Designing a minibinder for a DUF5655 domain-containing protein

The surface this binder covers, on a DUF5655 domain-containing protein from Cytophagales, is made mostly of strands and loops, with isoleucines and leucines set among charged side chains. The binder is a helical protein of 70 residues. All structures and effects here are computed, by comparing predicted interfaces, and none is measured.

Target sequence: MTTVLDGFLNIIKEYTIIQDREDHKIRENKIKIIFSDSTILEATEIEIFSLKKRKYSYQWMDSNFQLLIRWDNALHHKHISSFPHHKHISDEKNIFDSHDISLKEVLEAISAKIKSQSAPPYST

Starting binder: DRLKEYADIEGMSEKELREKIEKGEEKVGKESLDAKAKARKKDAGLDLDEEEDRPFYAVLLIRMLEDLAQ

Each design adds mutations to the template, the best binder so far, and replaces it only if predicted to bind better. Mutations are always in the binder.

1. Binder A37 makes no lasting target contact, and D43 only grazes target K30. Do A37V and D43E improve affinity? Yes, predicted affinity improves, and this becomes the template. V37 stays off the interface, while E43 forms a salt bridge with target K30 and rests against T44. Glutamate's extra reach probably helps, though the whole binder also shifts, bringing its E50 to target L75 and K78.

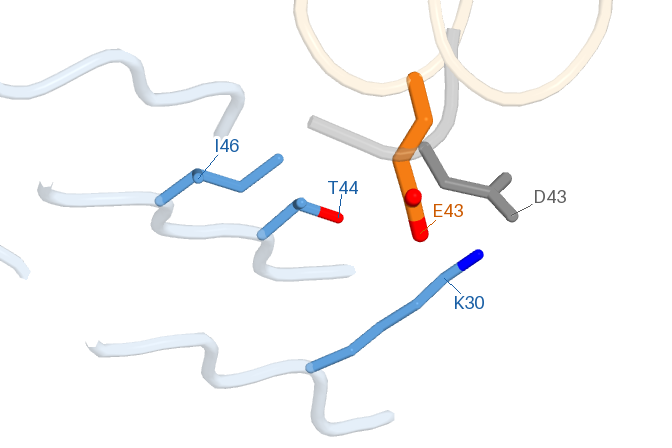
D43E with target K30, T44 and I46, the old binder laid onto the new position; the old side chain is gray, the new orange and the target blue. Here and below, any dashes link polar atoms that lie close in one sampled model; the description keeps to bonds found in a majority of the models.

2. Binder F56 lies against target I46, I48, L51, K53 and K55, and L60 against I46 and I48. What's the verdict on F56Y with L60I? Unfavorable: much weaker predicted binding. Y56 keeps similar neighbors and hydrogen-bonds to the target K53 backbone, while I60 loses I48. A hydroxyl may suit this greasy patch poorly, but neither mutation is tested alone.

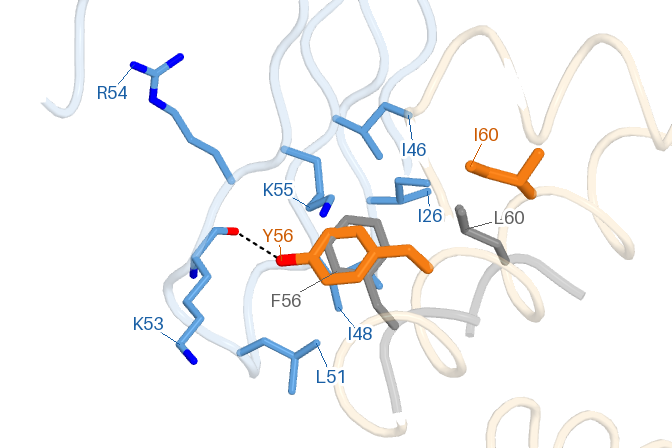
F56Y and L60I with target I46, I48, L51, K53 and K55.

3. Binder R40 pairs with target E28, close to the like-charged R21, and E43 pairs with target K30. Do R40F and E43I reduce binding? Yes, predicted binding falls sharply. The model finds no reliable placement for the binder, so new contacts are unknown. Isoleucine cannot answer the charge of K30, which may contribute.

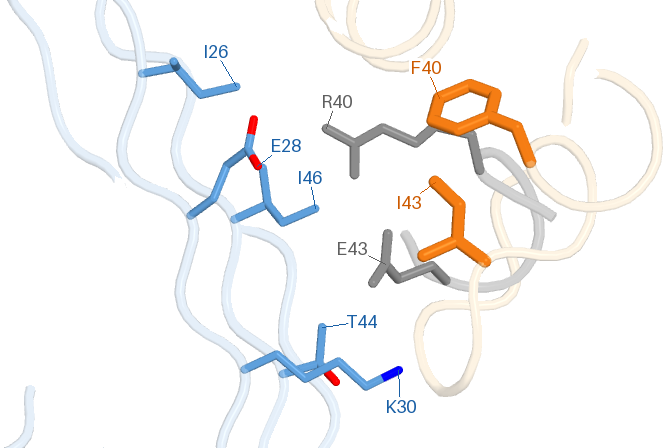
R40F and E43I with target E28, K30 and T44.

4. Binder G45 skims target K55, A74 and L75; E50 meets L75 and K78; L60 touches I46 and I48; and R63 bridges to D23 beside R21 and K25. Do G45L, E50I, L60R and R63N improve affinity? No, predicted affinity drops steeply, with no trustworthy complex. Lost salt bridges and a charge beside isoleucines are both plausible causes.

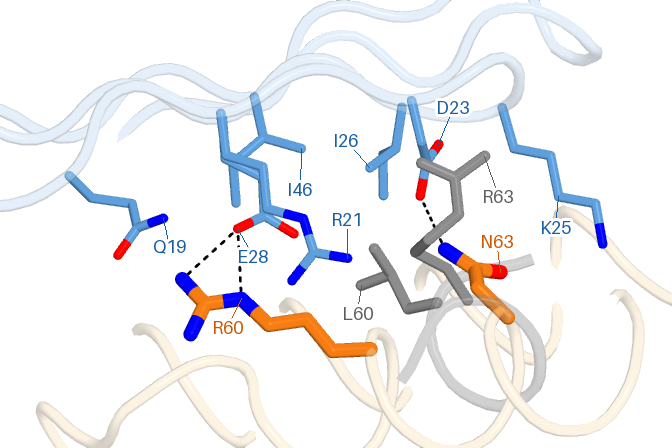
L60R and R63N with target R21, D23, K25 and I46.

5. Binder R54 has no regular target partner, and P55 rests on target L51. How do R54P and P55A fare? Badly: predicted binding is far weaker, and the binder's position is uncertain. Moving the proline may disturb the start of the fourth helix, and alanine offers L51 less surface.

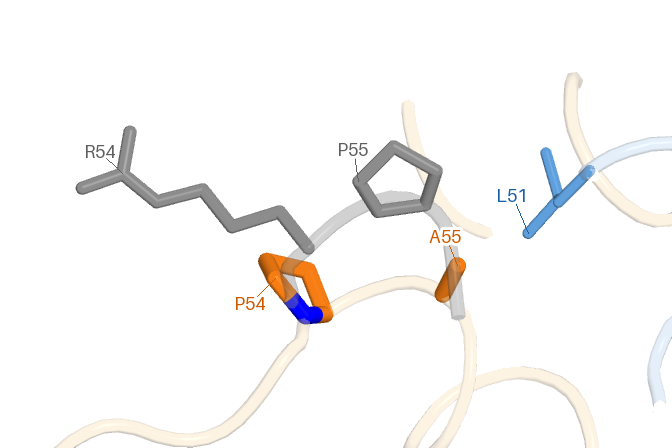
R54P and P55A with target L51.

6. Binder E52 brushes target K53 and L75, while R63 lies along target R21 and K25 and pairs with D23. Do E52D and R63I reduce binding? Yes, greatly in the prediction, which yields no dependable arrangement. Since E52 contributes little contact, losing the bridge to D23 is the likelier cause.

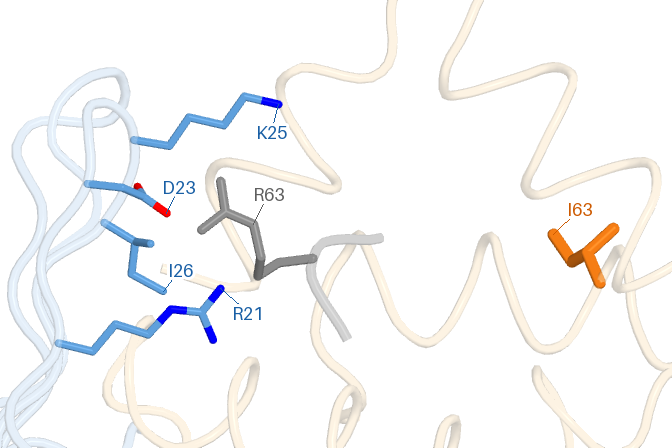
R63I with target R21, D23, K25 and I26, the variant laid onto the template's position.

7. Binder E10 pairs with target K25, F56 covers the patch around I46 and I48, V59 touches I48, and R63 pairs with D23. Do E10W, F56L, V59R and R63A improve affinity? No, predicted affinity plunges, and the model cannot settle on a complex. Charge pairs and hydrophobic packing change together, so no single mutation takes the blame.

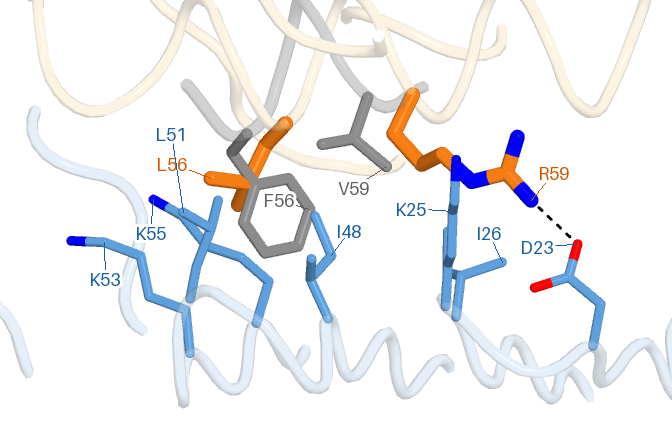
F56L and V59R with target I26, I48, L51, K53 and K55.

8. Binder E50 touches target L75 and bridges to K78, and D67 bridges to target R21. What's the verdict on E50H with D67E? Unfavorable: weaker predicted binding. E67 keeps its bridge, while H50 lies against target L75 and K78, hydrogen-bonding to the former's backbone and to the lysine. Those bonds may not repay the lost charge pair.

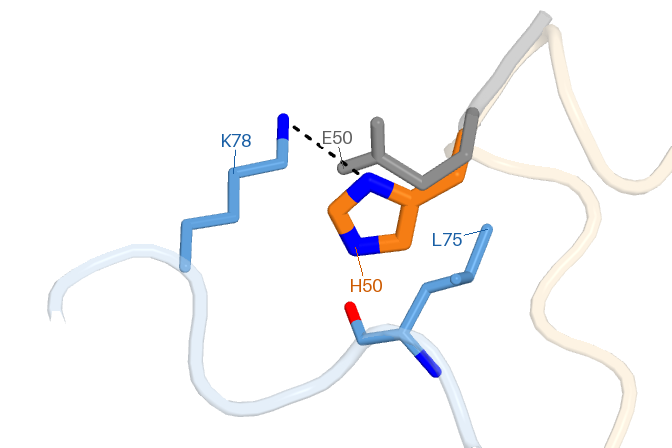
E50H with target L75 and K78.

9. Binder F56 and L60 both lean on target I46 and I48. Do F56I and L60R reduce binding? Yes, predicted binding is far weaker, with no convincing placement. Isoleucine lacks the ring's breadth, and arginine brings charge to a nonpolar patch; either could be responsible.

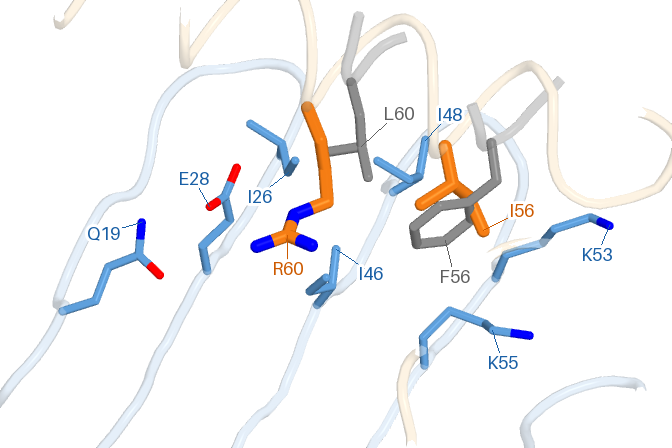
F56I and L60R with target I46, I48, K53 and K55.

10. Binder K20 has no stable target contact, and A44 just reaches target I46 and K55. Do K20S and A44L improve affinity? Yes, predicted affinity improves greatly, and this becomes the template. S20 stays clear of the target, but L44 nestles against target T44, K55 and Y56, and binder E43 gains a backbone hydrogen bond with target S57. Leucine probably fills space that alanine leaves empty, though it is not tested alone.

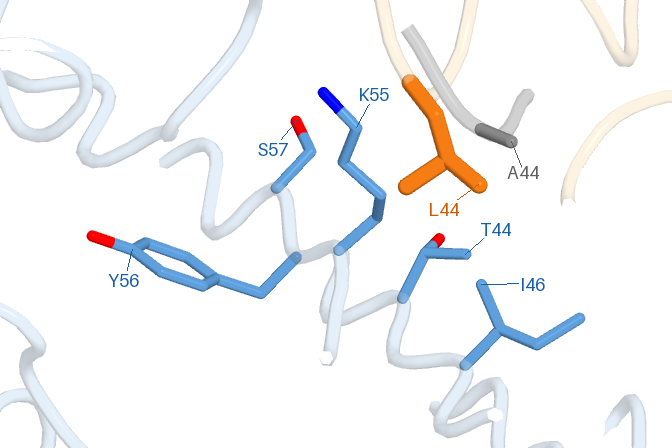
A44L with target T44, I46, K55, Y56 and S57.

11. Binder D53 pairs with target K55 and touches L75; R63 pairs with target D23 and lies on R21 and I26. What comes of D53N with R63G? Much weaker predicted binding, without a credible complex. Both mutations remove a salt-bridging charge, and glycine may also loosen the helix.

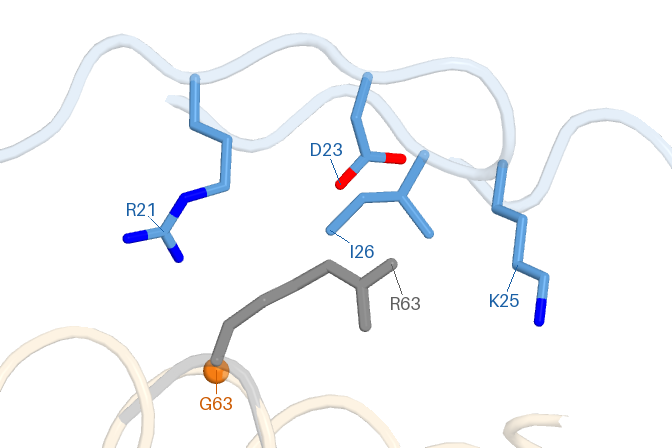
R63G with target R21, D23, K25 and I26, the variant laid onto the template's position.

12. Binder E43 engages target K30 and S57, and L44 sits against target T44, K55 and Y56. Do E43D and L44A reduce binding? Yes, predicted binding declines. D43 still bridges to K30 but loses the backbone hydrogen bond with S57, and A44 only skims target I46 and K55. With S20 retained, this suggests the earlier gains depend at least partly on these longer side chains.

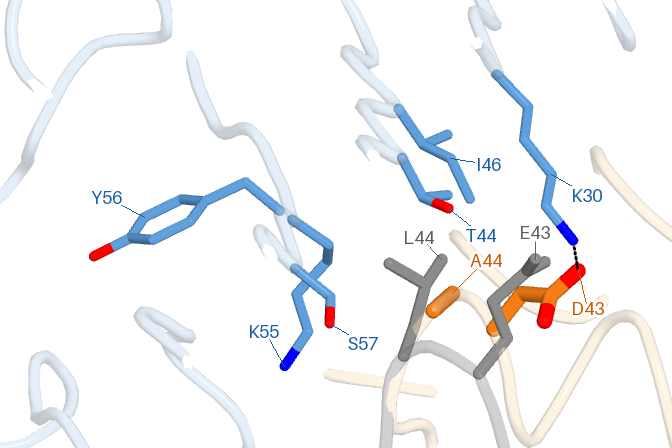
E43D and L44A with target K30, T44, K55, Y56 and S57.

13. Binder E10 has a backbone hydrogen bond with target K25, R40 pairs with E28, E43 pairs with K30, and V59 touches I26 and I48. Do E10S, R40K, E43K and V59I improve affinity? No, predicted affinity drops heavily. S10, K40 and I59 keep those contacts, though K40 nears target R21. K43 trades the salt bridge for a backbone hydrogen bond with K30, and binder L44 leaves target K55 and Y56. The charge reversal may dislodge this region.

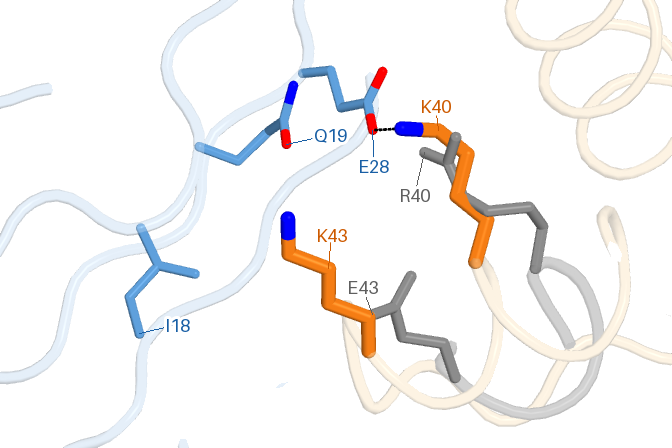
R40K and E43K with target I18, Q19 and E28, the old binder laid onto the new position.

14. Binder E10 bonds with target K25, and L44 contacts target T44, K55 and Y56. What's the verdict on E10S with L44A? Unfavorable: far weaker predicted binding. S10 loses its hold, A44 makes only glancing contact, and the backbone hydrogen bonds with target S57 and H76 disappear. The drop exceeds that of design 12, which also has A44, hinting that E10 matters too.

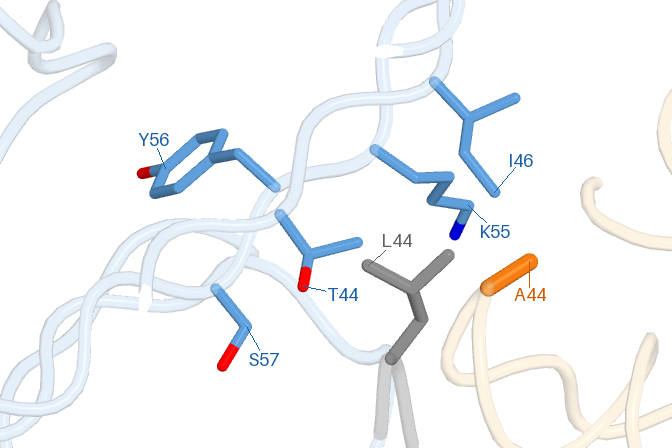
L44A with target T44, I46, K55, Y56 and S57.

15. Binder E10 meets target K25; L44 meets T44, K55 and Y56; V59 meets I26 and I48; and R63 bridges to D23. Do E10F, L44E, V59I and R63K reduce binding? Yes, by a large predicted margin. F10 and I59 preserve their contacts, but E44 only brushes target T44, and K63 grazes R21 without bridging to D23. Positive charge alone seems insufficient at binder position 63, and the lost leucine probably costs as well.

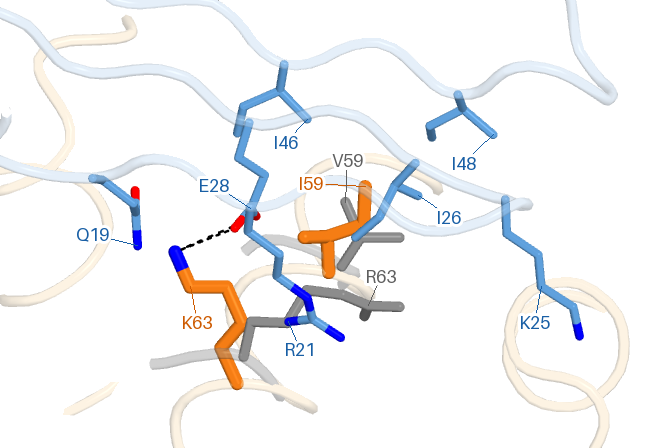
V59I and R63K with target R21, K25, I26 and I48.

16. Binder G24 and I62 have no lasting target contacts, R40 pairs with target E28, and L60 touches target I46. Do G24V, R40F, L60I and I62V improve affinity? Yes, predicted affinity improves, and this becomes the template. I60 still touches I46, while V24, F40 and V62 have no regular target partners, so contacts do not explain the gain. Tolerance of F40 and I60 here points toward E43I in design 3 and F56Y in design 2, although the templates differ.

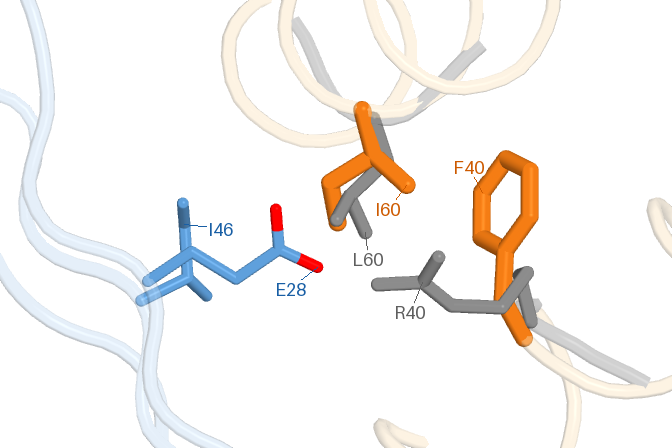
R40F and L60I with target E28 and I46.

Design 16 is the best overall, with a confidently modelled interface and far stronger predicted binding than the start. It carries K20S, G24V, A37V, R40F, D43E, A44L, L60I and I62V.

Final binder: DRLKEYADIEGMSEKELRESIEKVEEKVGKESLDAKVKAFKKELGLDLDEEEDRPFYAVILVRMLEDLAQ

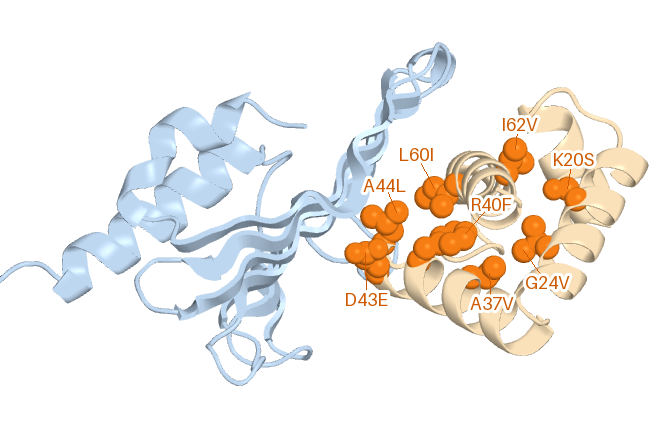
The final complex, with the target pale blue, the binder pale orange and side chains that differ from the start as orange spheres.

The predictions favor a hydrophobic center: binder F56 across target I46, I48 and the neighboring lysines, V59 on I26 and I48, and leucine or isoleucine at 60 on I46. Beside it, they favor binder L44 against target T44, K55 and Y56, and P55 against target L51.

Around this center, they favor matched charges. Binder E10, E43, E50, D53 and an acid at 67 face target K25, K30, K78, K55 and R21, respectively, while binder R63 reaches target D23. The bridge from binder position 40 to target E28 appears dispensable.

The predictions disfavor replacing binder F56 or R63, putting alanine or glutamate at 44, placing arginine at 59 or 60, and removing or reversing the charge at 43. Because mutations always come in groups, each of these preferences remains an inference.